# Variants of a minibinder against a bacterial D-amino acid aminotransferase

The starting design is a 66-residue minibinder that lays two helices against an acidic, loop-rich patch of a bacterial D-amino acid aminotransferase. Every structure and binding outcome described here is computed rather than measured.

Target sequence: MPELAYVNGKILPISEAVVSIEDRGYQFADAIYEVIASDNGRLFCLDHHLERLERSMVALHYPPVSLAEIESAVRSLFDQAALPRAAVYIQISRGVAPRNHAYDNSTLRPQIVMTVRPIQEAPASKREKGISVISVIDNRWGRCDIKTVQLLPNAMAKQKALDCGADDAVFVTEDGIVREGTSSNLFIVSDGTLYTHPLTPEILPGITRRVVLDICRKLRYPVIEQFFTLEEAHAADEVFLTGTIAEVMPVVTIDDEPVGDGSVGDISRSLYEELKRRMRA

Starting design: DDEIEEEVAKFLRRAARIIRRGEEGGRPPEEVAALLARKFAIFVRLYARFLRELPARRAGRGRRRR

Co-folded model of the target and the binder:
């Protein structure tokens, strides 16, 4: 069962896919990415993911790339993989050139790569019991609203969580403001109201976050997009993460302290069920 | 005045939810009491922070939170 890749117009096995060592994505993290999940034979929110990919390219002043060609490639790769439930990964670097901090867009051609892989489902017990997270100081760069491959702080935070016996990490400022997870946005529920960090440069404008906000509006769950502190998260009735792969993932422990009574809350369950219904529709 | 009442009400509602969920889940009363003791430390820290900030809030500096 070969997993497939797309590299600049060609579909081939991942094991045969290569990129240049002079690719700016490799040398400078000068690349952006998207992950789209499928369910029930359909790519979920592909249009929103492509819209964000375009915003990322504009934000970094990339040379032009045809979104229609990207969409066509995504659909072709997904169809050829024929996987029951897949994640399609898209990465676009600014291009290949001899190493230089400065770039010259007039000579660079963006490098477009994709992979398609089966999604490893979280065990049912994990969603039923919820996950644990640790808090870490936010040491990421100042444009986390752009989905770049500058993810070393995220990777190190995730690994630190696993080494401590937790499932994930959340970034918190020195003065206690909760930003987001390592690959997800974060919500808390307090006294029937949901809170999530507003869209600022310090967090990613997540597609799942956007869908969950729409679900909350339709279910008449009050939501406020505002800062909240780690202490407020500890005092919350529920905490959950949102992400393309995580979907809606309940958090029942932060830094070894239970959230609420330490069990998964009803709002988290309701939002997960509605998200899955929309994905499978 | 209303600010103090609302903060006290939040504190009590949080405690009540811990108790109610413990009863609904069939948890032994001593386990619910232990959990509540852990949560009270958190609730008290939030309340103490509110009290420290209250004079500045009443002086009208900046806008109220919404």
């Amino acid at each position: 069962m070969p997993e497939l890749a797309y590299v600049n117009g060609k579909i081939l096995p991942i094991s045969e896919a290569v990129v240049s060592i002079e690719d700016r994505g490799y040398q400078f993290a000068d690349a952006i990415y998207e992950v789209i999940a499928s369910d029930n034979g359909r790519l979920f929110c592909l249009d929103h993911h492509l819209e964000r990919l375009e915003r990322s390219m504009v934000a970094l002043h990339y040379p032009p790339v045809s979104l229609a060609e990207i969409e066509s490639a995504v659909r072709s790769l997904f169809d050829q993989a024929a996987l029951p439930r897949a994640a399609v990964y898209i990465q676009i670097s600014r291009g290949v050139a001899p190493r230089n901090h400065a770039y010259d867009n007039s000579t660079l051609r963006p490098q477009i790569v994709m992979t398609v892989r089966p999604i490893q489902e979280a065990p049912a017990s994990k969603r039923e019991k919820g996950i644990s997270v640790i808090s870490v100081i936010d040491n990421r760069w100042g444009r986390c609203d752009i989905k770049t491959v500058q993810l070393l702080p995220n990777a190190m935070a995730k690994q630190k969580a696993l080494d401590c016996g937790a499932d994930d990490a959340v970034f918190v400022t020195e003065d206690g403001i909760v930003r987001e997870g390592t690959s997800s946005n974060l919500f808390i529920v307090s006294d029937g109201t949901l809170y999530t960090h507003p869209l600022t440069p310090e967090i990613l404008p997540g597609i799942t976050r956007r869908v969950v906000l729409d679900i909350c509006r339709k279910l008449r769950y009050p939501v406020i997009e505002q800062f909240f502190t780690l202490e407020e998260a500890h005092a919350a009735d529920e905490v959950f993460l949102t992400g393309t792969i995580a979907e809606v993932m309940p958090v029942v422990t932060i830094d070894d302290e239970p959230v609420g009574d330490g069990s998964v809350g009803d709002i988290s369950r309701s939002l997960y069920e509605e998200l899955k219904r929309r994905m499978r529709a | 005045d209303d600010e103090i009442e609302e903060e006290v009400a939040k504190f009590l509602r949080r405690a009540a939810r811990i108790i109610r969920r413990g009863e609904e889940g069939g948890r032994p009363p001593e386990e619910v009491a232990a959990l509540l003791a852990r949560k009270f430390a958190i609730f008290v820290r939030l309340y103490a922070r509110f009290l420290r900030e209250l004079p500045a809030r009443r002086a009208g500096r900046g806008r109220r939170r919404r």

Helix 1 of the binder presents arginines to the target's aspartates: R13 pairs with D191, R17 with D191 and D237, and R21 with D261. R21 also hydrogen bonds to target S263, and R27, in the loop that follows, bonds to the backbone of target D261.

On helix 2, L35 rests against target P258 and D261. R38 pairs with target E257 and bonds to the backbone of D256, while K39 bonds to the target backbone at H234 and P258. Farther along, I42, F43 and L46 cover the target helix that carries E231, E232, H234 and A235, and binder R45 and R49 form salt bridges with E231. Each mutant is compared with the parent sequence, meaning the best design up to that point.

Mutant 1. In silico, the affinity of the I42S/L46H variant declines sharply relative to the parent sequence. In the parent, I42 lies against target H234 and A235, and L46 against E231 and E232. The mutant has no reliable placement on the target. Replacing two aliphatic side chains with polar ones probably removes much of the nonpolar packing of helix 2, although the share of each swap is unknown.

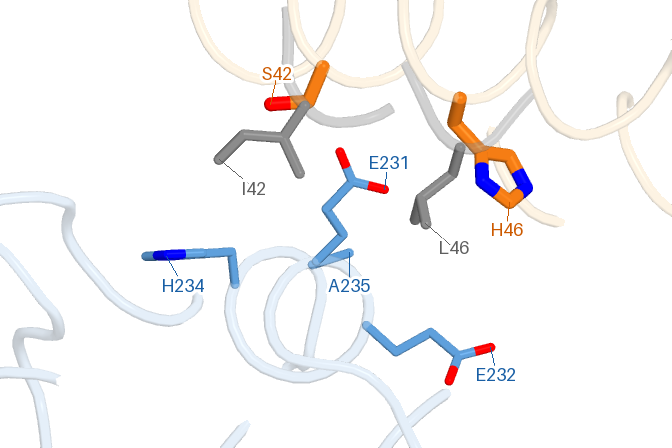
I42S/L46H overlaid on the parent pose near target E231, E232, H234 and A235, with old side chains in gray, new ones in orange and target residues in blue. The close-ups each come from a single predicted structure, whose polar contacts are dashed; a bond that most other predictions lack is treated as absent in the text.

Mutant 2. Variant L35I/R45H gives a large predicted loss of affinity. Before the swaps, L35 contacts target P258 and D261, and R45 pairs with E231. Afterward the binding mode is uncertain. Isoleucine branches closer to the backbone than leucine and may fit the target loop less well, while the shorter, mostly neutral histidine is unlikely to keep the salt bridge. Either could account for the loss.

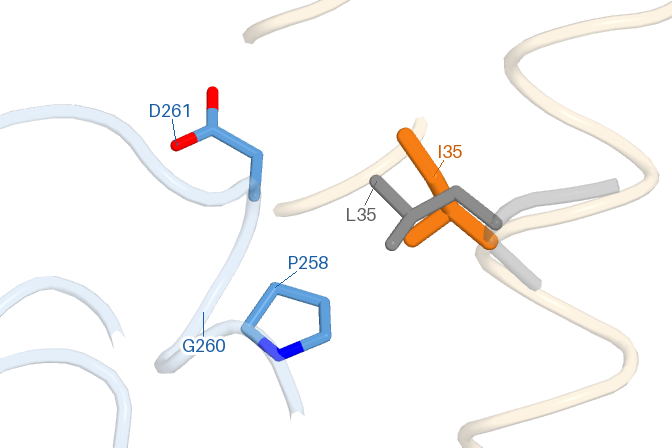
L35I overlaid on the parent pose, with target P258, G260 and D261.

Mutant 3. With I18Y/K39Y, the binder is predicted to hold the target far less firmly. I18, on helix 1, only grazes target G260 in the parent, whereas K39 donates hydrogen bonds to the backbone of H234 and P258. No dependable pose emerges for the mutant. Tyrosine cannot reproduce the way a lysine amine bridges backbone carbonyls, and two new rings may also crowd the target loop.

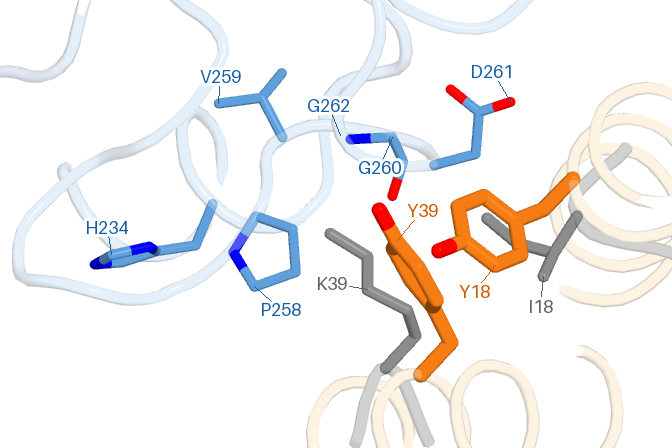
I18Y/K39Y superimposed on the parent pose beside target H234 and the loop from P258 to G262.

Mutant 4. Carrying L46N/R65D, the binder forms a modelled interaction that is much weaker than that of the parent sequence, and its position is poorly defined. R65 sits in the binder's tail with no lasting target contact, so suspicion falls on L46, which had covered target E231 and E232. However, R65D also makes the binder less positive opposite an acidic site and may contribute.

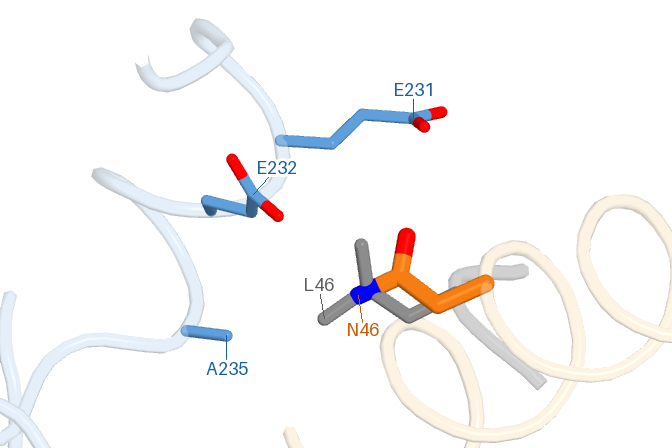
L46N superimposed on the parent pose, with target E231, E232 and A235.

Mutant 5. Owing to D2P/Y47F, the predicted complex strengthens greatly, and this mutant becomes the parent sequence. Neither position touches the target consistently, before or after. Elsewhere, binder K39 gains a hydrogen bond to the backbone of target G260, while R13, R17 and F43 lose their packing against target D191, D237 and A235, respectively. These shifts do not readily explain so large a gain. Proline may favor the start of helix 1, and phenylalanine on helix 2 may suit the binder's own packing, but neither swap is tested alone.

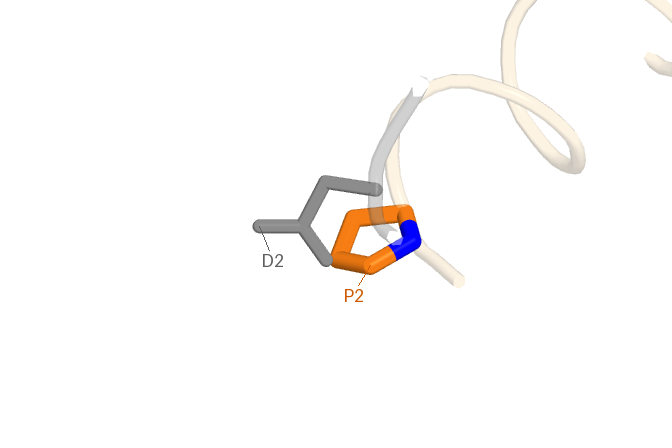
D2P in the binder, with no target residue near enough to be drawn.

Mutant 6. In silico, the affinity of the R14F variant improves over the parent sequence, and the swap is carried forward. In the parent, R14 on helix 1 forms a salt bridge with target D237 and hydrogen bonds to S190 and the backbone of A235. F14 gives these up and lies against D237 and G260. Binder I18 also comes to rest on target D261, while L35 and R38 lose their packing against P258 and R38 loses its bond to D256. The gain belongs to this single swap. A likely reason is that the ring covers the surface beside a glycine without the cost of stripping water from a charged group.

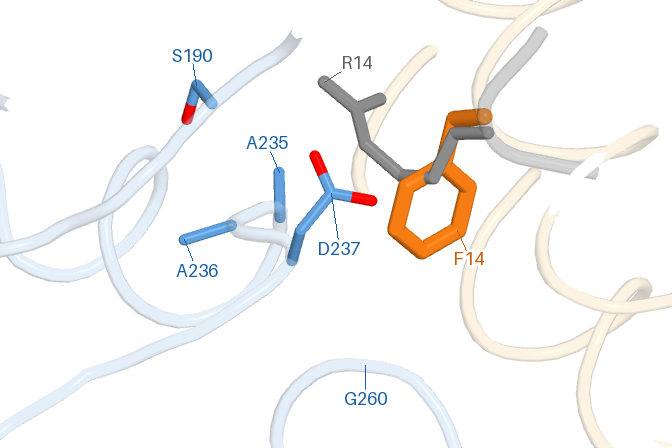
R14F with target S190, A235, A236, D237 and G260.

Mutant 7. Variant R21N/R45H shows a predicted loss of affinity. In the parent, R21 packs and pairs with target D261 and hydrogen bonds to S263 and the backbone of V264. N21 manages only a hydrogen bond to D261. On helix 2, H45 merely brushes target E231, where arginine had formed a salt bridge. Both swaps give up reach and positive charge opposite a carboxylate, which plausibly explains the decline.

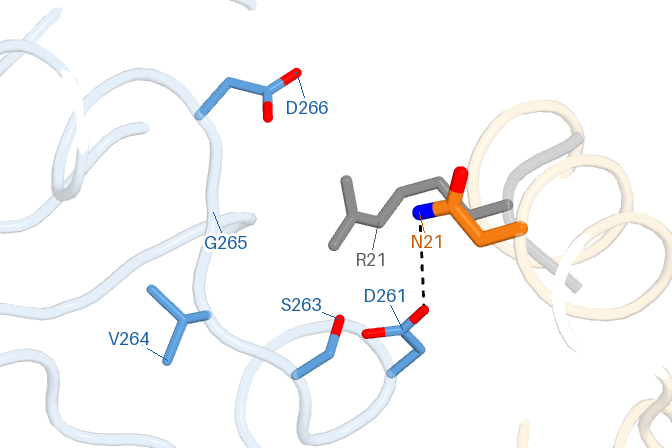
R21N with target D261, S263, V264, G265 and D266.

Mutant 8. With K39Q/I42Y, the binder is expected to hold the target much less firmly. The parent's K39 bonds to the target backbone at H234 and P258 and leans on G260, and I42 fits against H234 and A235. The mutant cannot be placed with confidence. Glutamine lacks the charged amine, and tyrosine may be too large for the isoleucine's place. Together with mutant 1, this suggests that position 42 prefers a medium-sized nonpolar residue, although both tests include a second swap.

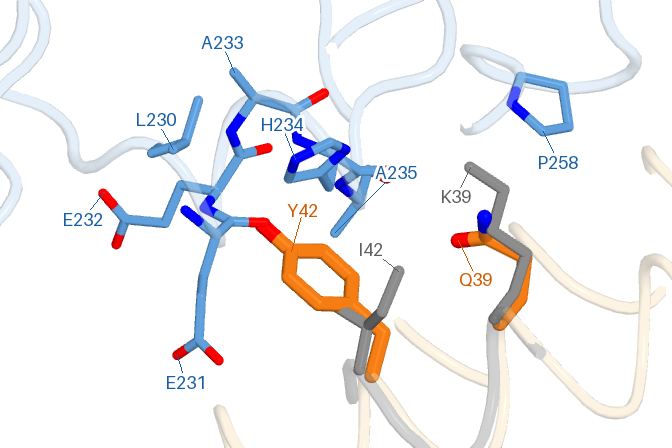
K39Q/I42Y laid onto the parent pose, with target L230 through A235 and P258.

Mutant 9. Carrying R21K/L46F, the binder forms a computed interaction far weaker than that of the parent sequence, with no well-defined pose. Lysine keeps the charge at position 21 but probably cannot engage target D261, S263 and V264 at once, as the broad guanidinium group does. Phenylalanine keeps position 46 nonpolar but may fit poorly against target E231 and E232. Preserving chemical class is thus not enough at one or both positions.

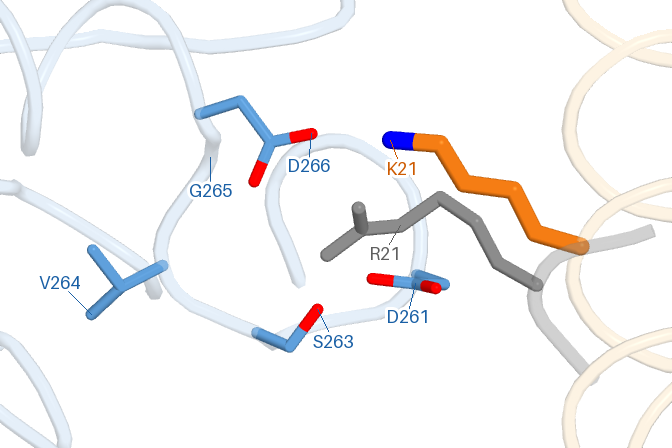
R21K beside target D261 and S263 through D266.

Mutant 10. Owing to R27K/K39Y, the modelled complex weakens severely. In the parent, both residues hydrogen bond to the target backbone, R27 at D261 and K39 at H234 and P258. The mutant's contacts cannot be assigned reliably. Mutants 3, 8 and 10 all replace K39 and all fare much worse with different partner swaps, which points to the lysine without isolating it.

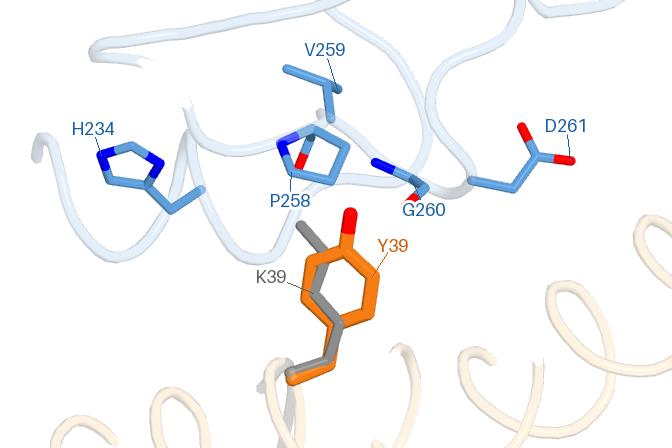
K39Y laid onto the parent pose, with target H234 and P258 through D261.

Mutant 11. In silico, the affinity of the L35N/R38K variant falls far below that of the parent sequence. At this stage the parent's L35 rests on target D261 and its R38 pairs with E257. The mutant finds no convincing pose. Asparagine presumably loses the leucine's nonpolar cover, and the shorter lysine may form the salt bridge less well.

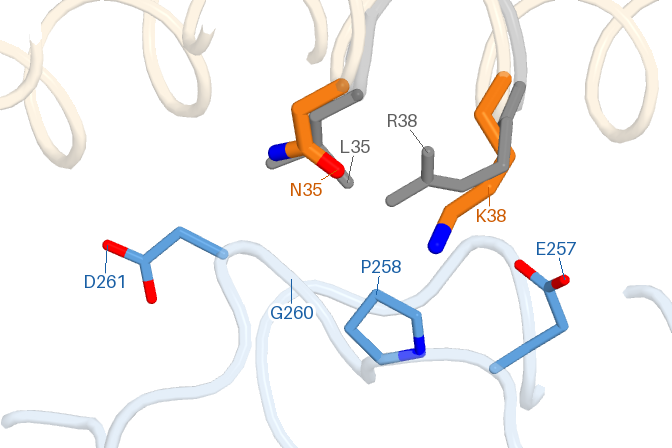
L35N/R38K overlaid on the parent pose, with target E257, P258, G260 and D261.

Mutant 12. Variant E6D/R21M brings a large predicted loss of affinity. M21 still lies against target D261, but the salt bridge and the hydrogen bonds to S263 and V264 are gone, and binder I42 loses its packing against A235. On helix 1, E6 had placed a negative charge near target D191, whereas D6 makes no persistent contact. That change should if anything ease repulsion, so the lost polar network of R21 is the likelier cause.

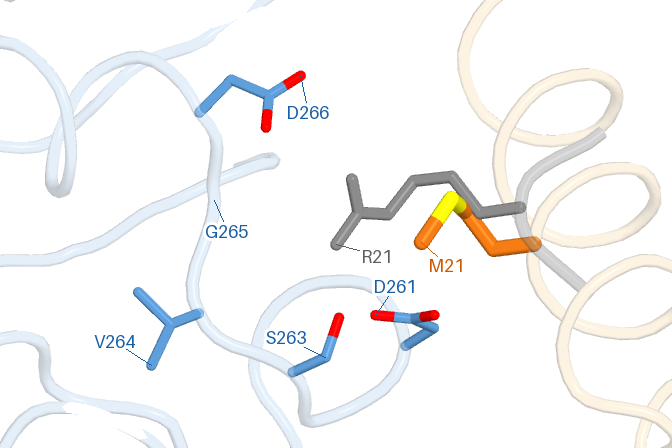
R21M with target D261, S263, V264, G265 and D266.

Mutant 13. With R38Y/R49N, the binder's predicted hold on the target is far looser, and its placement is uncertain. In the parent, R38 forms a salt bridge with target E257, while R49 only skims T229. Losing that bridge is the more direct explanation, but removing two positive charges from helix 2 may also reduce attraction to the whole acidic patch.

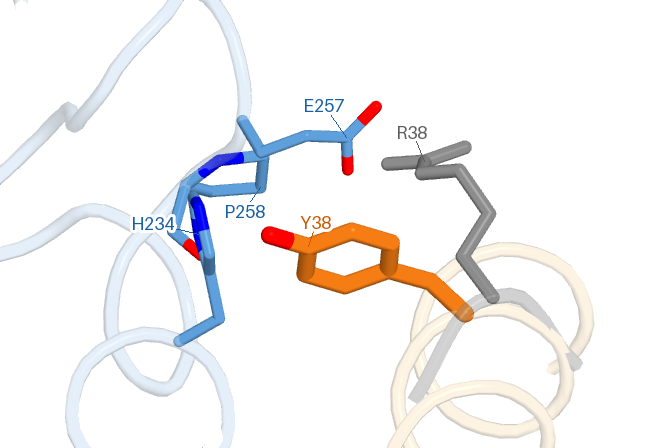
R38Y superimposed on the parent pose, with target H234, E257 and P258.

Mutant 14. Carrying I4V/G25K, the binder forms a predicted interaction that roughly matches that of the parent sequence, and the swaps are not kept. Position 4 has no regular target contact with either residue. K25, at the end of helix 1, adds a salt bridge to target D261 and a hydrogen bond to S263, and binder R27 now packs and pairs with D261 too. The extra contacts bring no clear benefit, perhaps because R21 already engages the same groups.

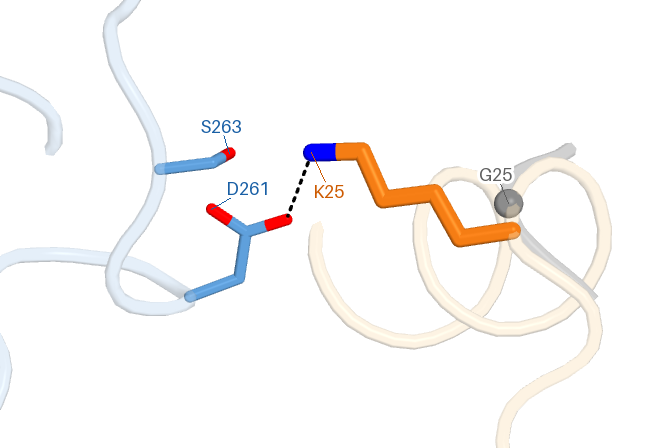
G25K with target D261 and S263.

Mutant 15. Owing to E5R/A15V, the computed complex strengthens, and both swaps are kept. Neither of these helix 1 positions makes sustained contact with the target, before or after. Binder K10 gains packing against target D191, however, and L35 regains it against P258. The effect appears indirect: R5 makes the binder more positive, and V15 may adjust how its helices sit together. Their contributions cannot be separated.

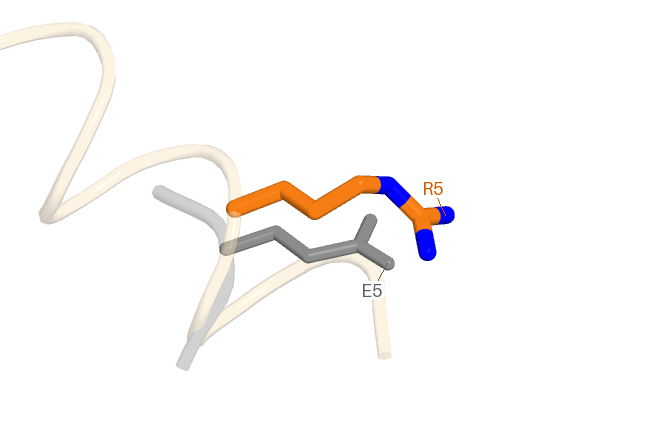
E5R in the binder, with no target residue close enough to appear.

The best design overall is mutant 15, which carries D2P/E5R/R14F/A15V/Y47F relative to the start. Its predicted binding is far better than that of the starting design, and its interface is modelled with confidence.

Final design: DPEIREEVAKFLRFVARIIRRGEEGGRPPEEVAALLARKFAIFVRLFARFLRELPARRAGRGRRRR

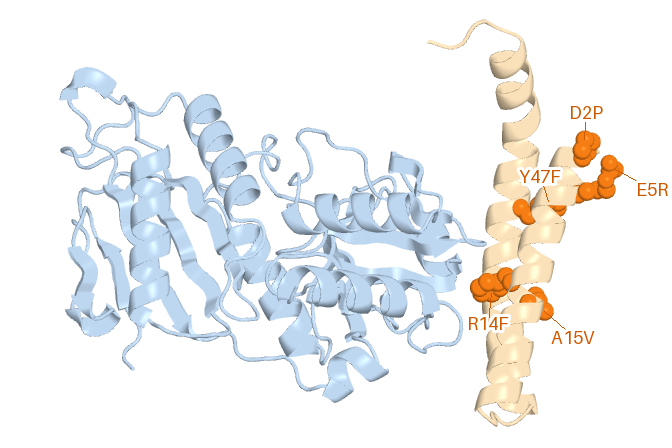
The whole final complex, with the target in pale blue, the binder in pale orange and the side chains that differ from the start as orange spheres.

Against this target, the predictions favor long, positively charged side chains arranged around a closely fitted nonpolar center. Binder position 21 is best served by arginine, which engages target D261, S263 and V264 together, and position 39 by lysine, which bonds to the backbone of H234 and P258. The favored design also keeps arginines at 38 for target E257, at 45 and 49 for E231, and at 27 for the D261 backbone. Those at 13 and 17 pair with target D191, and the latter with D237 too, though neither is varied here.

For packing, the predictions favor phenylalanine at binder position 14 over target D237 and G260, the only preference established by a single swap. They also favor I18 and L35 against the target loop from P258 to D261, and I42 and L46 against the target helix. Positions outside the interface deserve attention, since D2P/Y47F and E5R/A15V each help as a pair.

The paired swaps argue against shortening or neutralizing the basic contact residues, and against putting polar or bulky aromatic side chains in the aliphatic positions. Adding another positive charge beside target D261 offers no clear predicted gain.